# Reshaping a minibinder against ribose 5-phosphate isomerase A

The starting design was a helical minibinder of 93 residues, set against ribose 5-phosphate isomerase A from Nitrososphaerota. None of these binders was made or tested, so all structures and binding effects are predictions.

Target sequence: MSENKSIDTAVADALKHVQDGMVLGLGSGRAATTLVRSIGKKISKEGLTIEGVPTSLQIRLVAEEVGIRLVEPGEVSKIDIVFDGADQIDEDNYLVKGGGGALLKENILASMAKLIIIIADETKFAKKISMPIPIEVQPAARNFVIKHIREKNGIPQVRKQERGYPIFTENGNIMLDCDFGVIQNPLDLAAGLRQVPGILEVGIFNRPHKIYKVNKN

Starting binder: RSERDRQGYELSADIAVSLVNTKNAFMAHLKLGWVREALLMFADDAEEQLAKYVSAEEARRVAELIRQLADTADLRYEREALGMLREFMRRLR

The two are predicted to dock like this:
Amino acid sequence: MSENKSIDTAVADALKHVQDGMVLGLGSGRAATTLVRSIGKKISKEGLTIEGVPTSLQIRLVAEEVGIRLVEPGEVSKIDIVFDGADQIDEDNYLVKGGGGALLKENILASMAKLIIIIADETKFAKKISMPIPIEVQPAARNFVIKHIREKNGIPQVRKQERGYPIFTENGNIMLDCDFGVIQNPLDLAAGLRQVPGILEVGIFNRPHKIYKVNKN
Amino acid sequence: RSERDRQGYELSADIAVSLVNTKNAFMAHLKLGWVREALLMFADDAEEQLAKYVSAEEARRVAELIRQLADTADLRYEREALGMLREFMRRLR
């Protein structure tokens, strides 16, 4: 069992992959925020020409603060590296993502990327995927999708703010957190769910190329 | 920088993101009453949370702009509310 790294050490090592002229996919959340700030410092210190593709408004605001030139996925033909986090990682390195509600862009960027680097703290690792699965759902399909999830023995819950109103994604959709218990075949489950009308994206992602396991905060 | 300022910055950024997302849902689903109600509940929640870090008058103004967005579907109200939230972030940085 290798020792876990500090987040700063993991970010520093991950940034060794960054080279002048690259297009980087920028994930969302706390680990991504730390990484994006470090990218900004690297660009300035080394005089790099780097383009960033943000997964969300949250990370866009961070990237703007540190002066990273931002583009949209439709403006580029490639993404060299995606840096992102995960909510759970199983023994086969399948991922649960979507705690931040940015599933569609996260998966588009990961699918475009030549290299996918995940940074996640030790608490995110499990033997099998077992947490509720985030699923992005068009509002008009809410009742239909809820019925479908229940027919597949899942327990769907609309993701809500503390005060009880729904959380919406940047695509104008809701999130369902769907408890399927311990999941034996995560990619098969995800593929089946993605066929359902009204489901925009499912929070089960394929294996990344590199994972940095870090100490919890 | 104070811990309170850091928290207010993060809150203002979170509210800006939530405003854009909830506006997108509202504008895409104008006939879904529960979406409009969610936008109105968001306005109330934003006012209460912001008032902890900015003046009550400023928090109230943001909420009123969101309510005007809900009443009119006029995106100029979103633009003005976002402008205020960006100013809060600059002030609290």

The binder's first two helices met a target loop running from Arg163 to Gly172. Binder Asn21 and Asn24 hydrogen-bonded to its backbone, Thr22, Ala25, Trp34, Val35 and Ala38 surrounded target Phe168, and binder Met41, Phe42 and Asp45 covered target Tyr165. Binder Asp45 and Glu48 paired with target Arg163. Nearby, binder Val17 and Val20 rested on Leu57 in a target helix.

## Step 1: V17L+E48P

Binder Val17 lay against target Leu57 and Gln58, while Glu48 formed a salt bridge with target Arg163. For V17L+E48P, predicted binding was far lower, and the starting design remained the current lead. No reliable placement emerged. Leucine may have crowded the target helix, or proline may have disturbed binder helix 2.

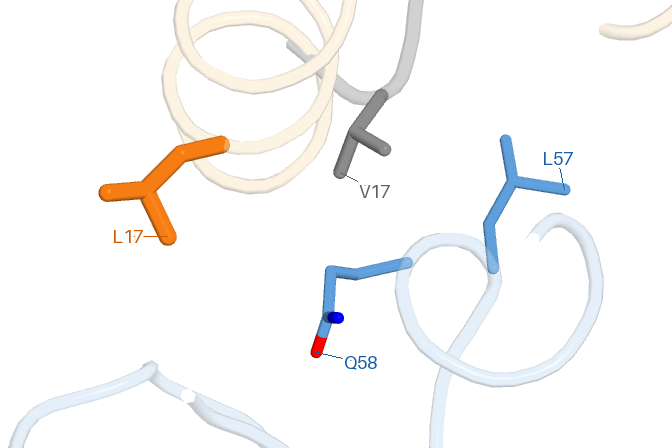
V17L overlaid on the earlier pose near target Leu57 and Gln58, with the old side chain gray, the new one orange and target residues blue. Throughout, dashed lines are the polar contacts of just the one model drawn; the text follows the consensus of the predictions, so the two can differ.

## Step 2: A16L

Binder Ala16, in helix 1, only grazed target Leu57. The binder bearing A16L was predicted to stick better and became the current lead. Leu16 reached target Leu61, and binder Arg93 gained a salt bridge with target Glu65. The longer side chain probably covered hydrophobic surface beyond alanine's reach.

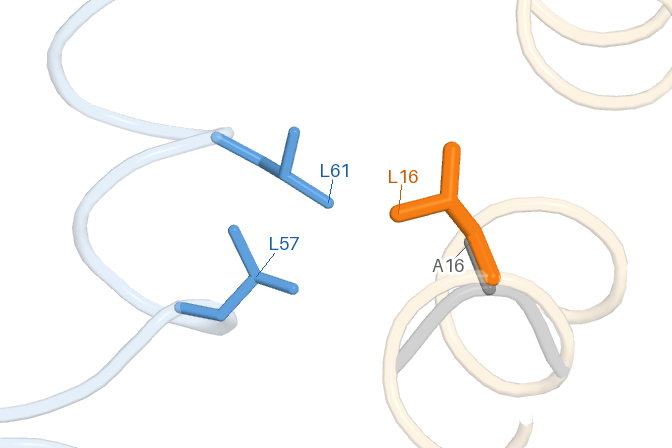
A16L beside target Leu57 and Leu61.

## Step 3: N21E+W34E

Binder Asn21 hydrogen-bonded to the backbone of target Phe168, and Trp34 spread across target Pro139, Arg142, Pro166, Phe168 and Ile174. Modelling of N21E+W34E gave severely impaired binding, and the pair was dropped. The complex had no dependable arrangement. Putting a charge in place of a large ring on a mostly nonpolar patch was plausibly costly, though either change could have contributed.

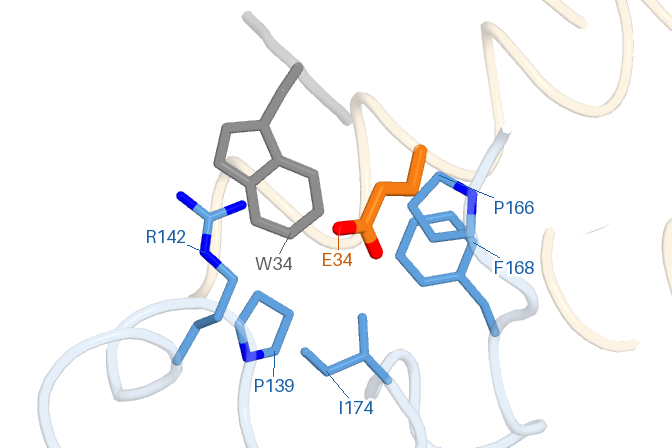
W34E overlaid on the earlier pose among target Pro139, Arg142, Pro166, Phe168 and Ile174.

## Step 4: M41F+R86F

Binder Met41 touched target Tyr165, and Arg86, in helix 4, paired with target Glu64. I read the prediction for M41F+R86F as a large loss, leaving the lead unchanged. The binder's position became uncertain. A rigid ring may have fitted poorly where methionine could bend, and phenylalanine could not supply the salt bridge.

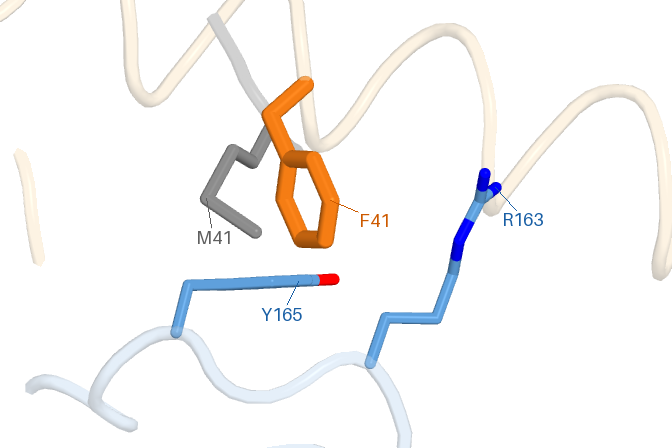
M41F overlaid on the earlier pose near target Arg163 and Tyr165.

## Step 5: N21K+W34Y

Binder Asn21 held the target loop's backbone, while Trp34 spanned the neighboring patch. For N21K+W34Y, computed binding was lower, and neither change was kept. Lys21 stayed against the loop without the hydrogen bond, and Tyr34 reached only target Arg142 and Pro166. Either loss could explain the decline, as could the disappearance of binder Arg93's salt bridge.

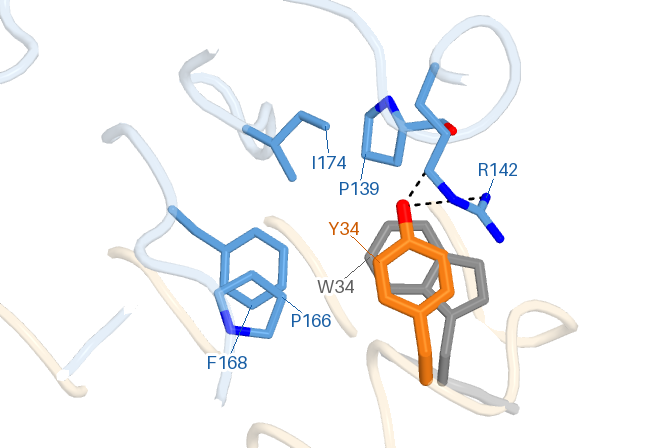
W34Y among target Pro139, Arg142, Pro166, Phe168 and Ile174.

## Step 6: F42M

Binder Phe42, in helix 2, leaned on target Tyr165. The binder bearing F42M was expected to hold less well than the current lead and was set aside. Met42 still touched the tyrosine, but contacts with target Gln58, Glu64 and Glu65 were lost elsewhere. The phenyl ring may have helped seat the whole binder.

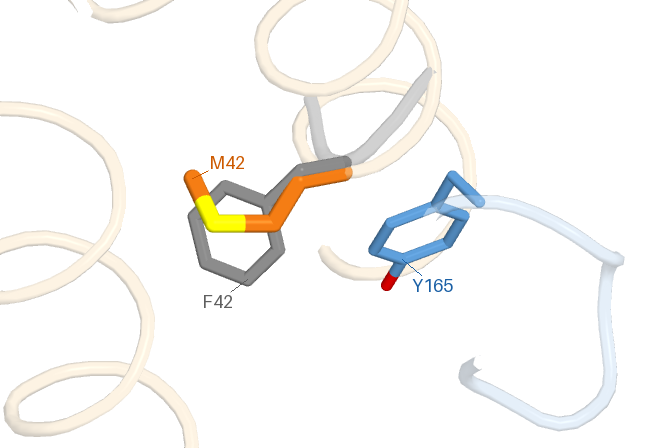
F42M beside target Tyr165.

## Step 7: S18M+L32D

Binder Ser18, in helix 1, had no lasting target contact, and loop residue Leu32 just brushed target Pro139. Modelling of S18M+L32D showed improved binding, and both were carried forward. Met18 lay against target Gln161 and Tyr165, and Asp32 formed a salt bridge with target Arg142. Binder Trp34 exchanged target Pro139 and Phe168 for Val158. Added packing, charge pairing or both probably helped.

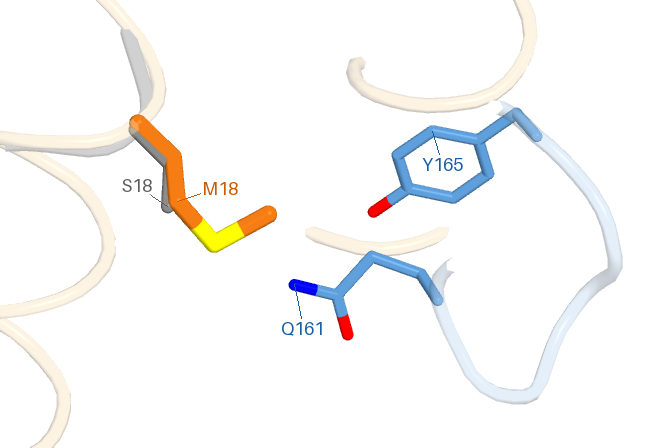
S18M beside target Gln161 and Tyr165.

## Step 8: N21R+D45T

Binder Asn21 bonded to the backbone of target Phe168, while Asp45 touched target Arg163 and hydrogen-bonded to target Tyr165. To my eye, N21R+D45T was a heavy predicted loss, so the lead stood. Arg21 bonded to the backbone of target Gly100 instead, and Thr45 kept only its packing against the tyrosine. The new bond apparently could not replace the original polar contacts.

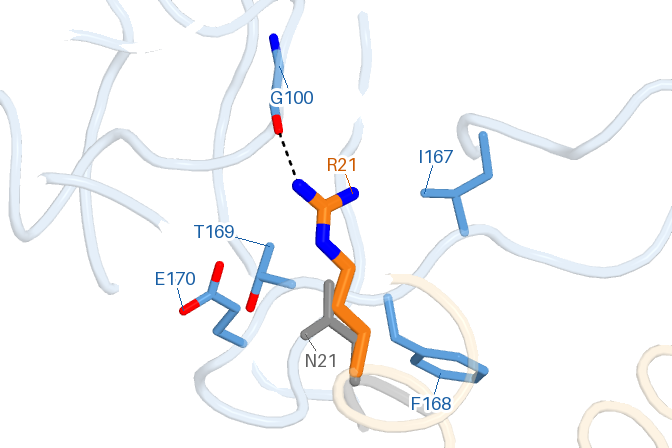
N21R with target Gly100, Phe168, Thr169 and Glu170.

## Step 9: A25G+H29N

Binder Ala25 sat against target Phe168 and Gly172, and loop residue His29 against target Pro139. For A25G+H29N, predicted binding was higher, making this the current lead. Gly25 scarcely met its old neighbors, while Asn29 still touched the proline. The contacts did not explain the gain, although smaller residues might have eased a tight fit.

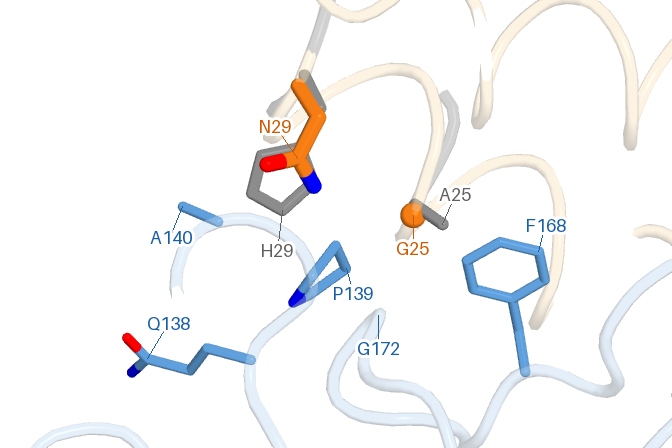
A25G+H29N with target Gln138, Pro139, Ala140, Phe168 and Gly172.

## Step 10: T22H+L92F

Binder Thr22 touched target Phe168, whereas Leu92, in helix 4, had no regular target partner. The binder bearing T22H+L92F was predicted to stick about as well as the current lead, which was retained. His22 added a contact with target Tyr165, and Phe92 stayed unengaged. The extra contact brought no evident net benefit.

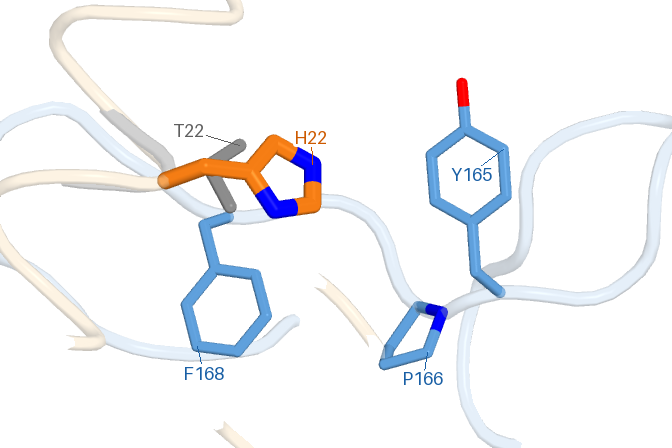
T22H near target Tyr165, Pro166 and Phe168.

## Step 11: L30P

Binder Leu30 lay in a loop without persistent target contact. Modelling of L30P left binding essentially unaltered, and the change was not adopted. Pro30 also stayed clear of the target, and the loop presumably tolerated its restricted backbone.

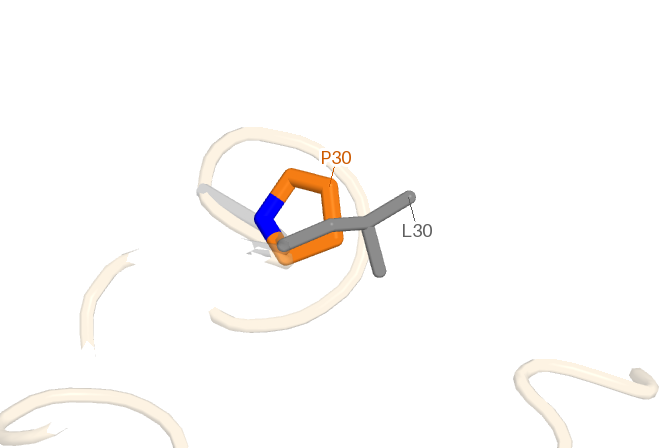
L30P, with no target residue close enough to draw.

## Step 12: D32W+M89E

Binder Asp32 paired with target Arg142, while Met89 by now had no stable target contact. I took D32W+M89E as a large computed loss, and it was discarded. No trustworthy pose was found. Removing the salt bridge was a plausible cause, but a new charge on binder helix 4 could also have mattered.

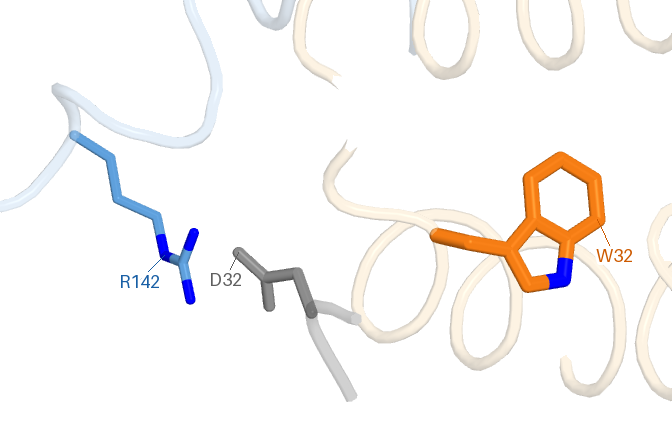
D32W overlaid on the earlier pose beside target Arg142.

## Step 13: L16M+F42W

In the current lead, binder Leu16 rested on target Leu57, and Phe42 on target Tyr165. For L16M+F42W, expected binding was lower, so both original residues stayed. Met16 only skimmed the leucine, while Trp42 kept the tyrosine contact without adding another. Looser packing or an oversized ring may have been responsible.

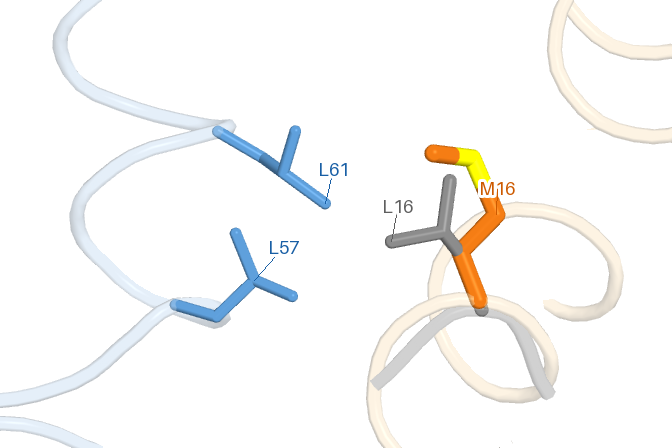
L16M near target Leu57 and Leu61.

## Step 14: G25I+E48Q

Binder Gly25 lightly touched target Phe168 and Gly172, and Glu48 paired with target Arg163. The binder bearing G25I+E48Q was predicted to stick far worse and was dropped. Ile25 pressed on target Pro139, Phe168, Gly172 and Asn173, while binder Asn29 and Val35 lost their contacts. Gln48 made a hydrogen bond in place of the salt bridge. Isoleucine may have wedged the surfaces apart, compounding the lost charge.

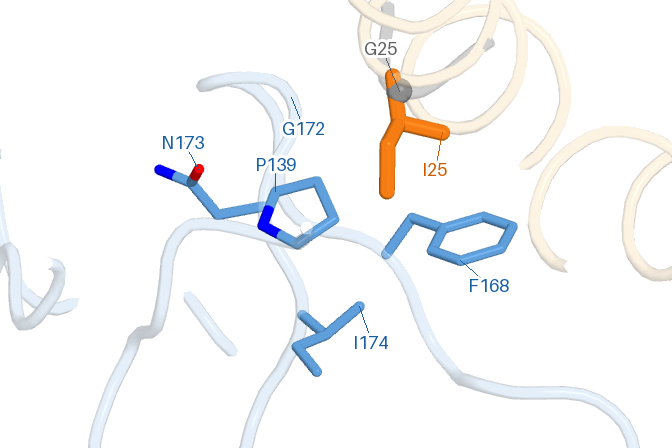
G25I among target Pro139, Phe168, Gly172, Asn173 and Ile174.

## Step 15: G25Y+N29F

Binder Gly25 lay just within reach of the target loop, and Asn29 touched target Pro139. Modelling of G25Y+N29F gave greatly impaired binding, and the lead held. Tyr25 met target Phe168 and Gly172, and Phe29 covered target Gln138, Pro139 and Ala140. Despite the wider contact, this corner probably lacked room for so much bulk.

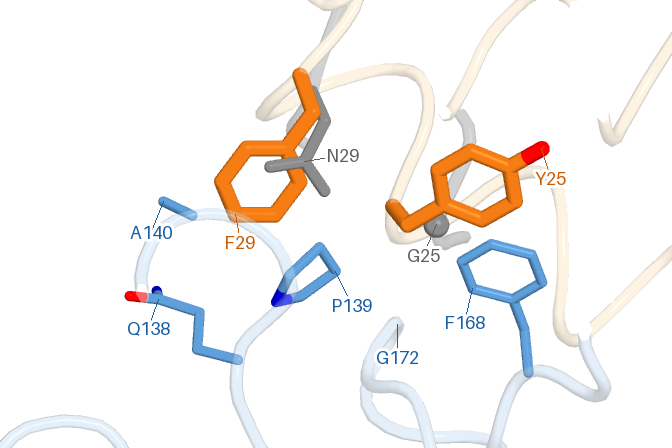
G25Y+N29F with target Gln138, Pro139, Ala140, Phe168 and Gly172.

## Step 16: N21L

Binder Asn21 lay along target Phe168, Thr169 and Glu170, bonding to the backbone of the first. As I saw it, N21L was a predicted loss, so asparagine stayed. Leu21 kept those neighbors but lost the bond, and binder Val17 slipped off target Gln58. Because leucine is similar in size, this single change suggested that the polar amide mattered.

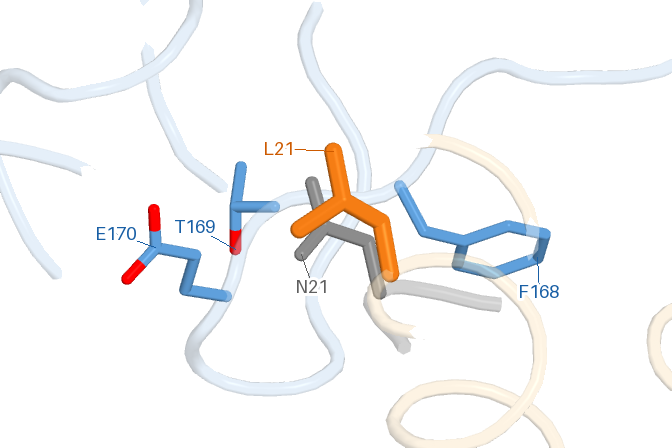
N21L beside target Phe168, Thr169 and Glu170.

## Step 17: N21E+E48P

Binder Asn21 supplied its backbone hydrogen bond, and Glu48 its salt bridge to target Arg163. For N21E+E48P, modelled binding was lower, and the lead was unchanged. Glu21 lost the bond and brought a negative charge close to target Glu170, while Pro48 made no lasting contact. Repulsion and the missing polar links probably shared the cost.

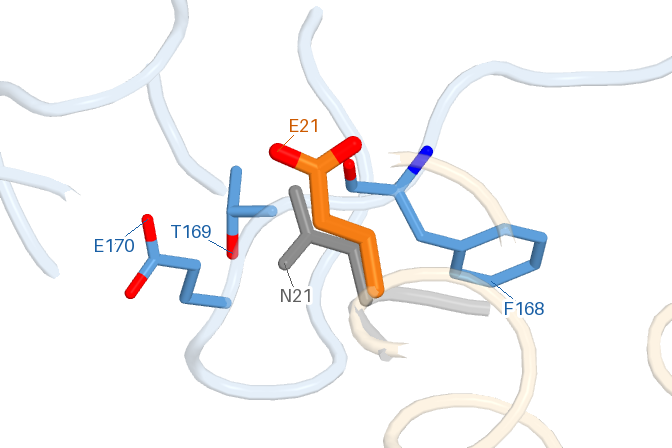
N21E beside target Phe168, Thr169 and Glu170.

## The resulting design

The best design was the lead from step 9, carrying A16L+S18M+A25G+H29N+L32D. Its predicted binding was far better than the start's, and its interface was modelled with confidence.

Final binder: RSERDRQGYELSADILVMLVNTKNGFMANLKDGWVREALLMFADDAEEQLAKYVSAEEARRVAELIRQLADTADLRYEREALGMLREFMRRLR

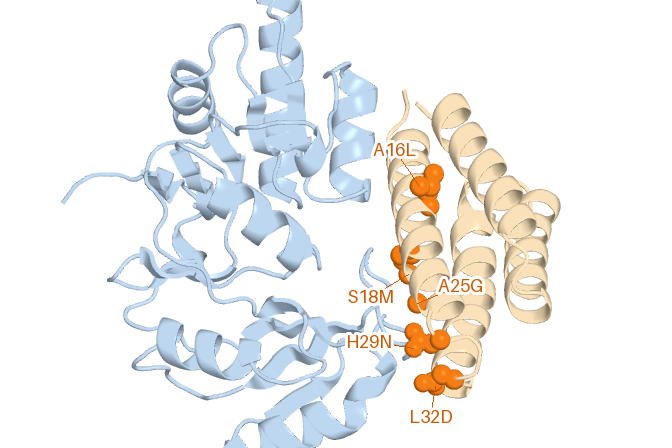
The whole final complex, with the target pale blue, the binder pale orange and side chains that differ from the start as orange spheres.

## What this target wants from a binder

The predictions favored nonpolar packing around target Tyr165 and Phe168. Binder Met18, Met41 and Phe42 covered the tyrosine, with phenylalanine preferred to methionine at 42, while Thr22, Val35 and Ala38 met the other ring. They also favored a broad aromatic at binder position 34, and leucine at 16 beside Val17 and Val20 on the target helix.

Among polar contacts, they favored asparagine at binder position 21, bonding to the target backbone alongside Asn24. Every variant that replaced it fared worse. Acidic residues at binder positions 32, 45 and 48 complemented target Arg142 and Arg163, though that evidence came from paired changes.

Finally, the predictions favored small residues at binder positions 25 and 29. With the same caution about pairs, they argued against bulk at 25, a negative charge at 34 and proline at 48.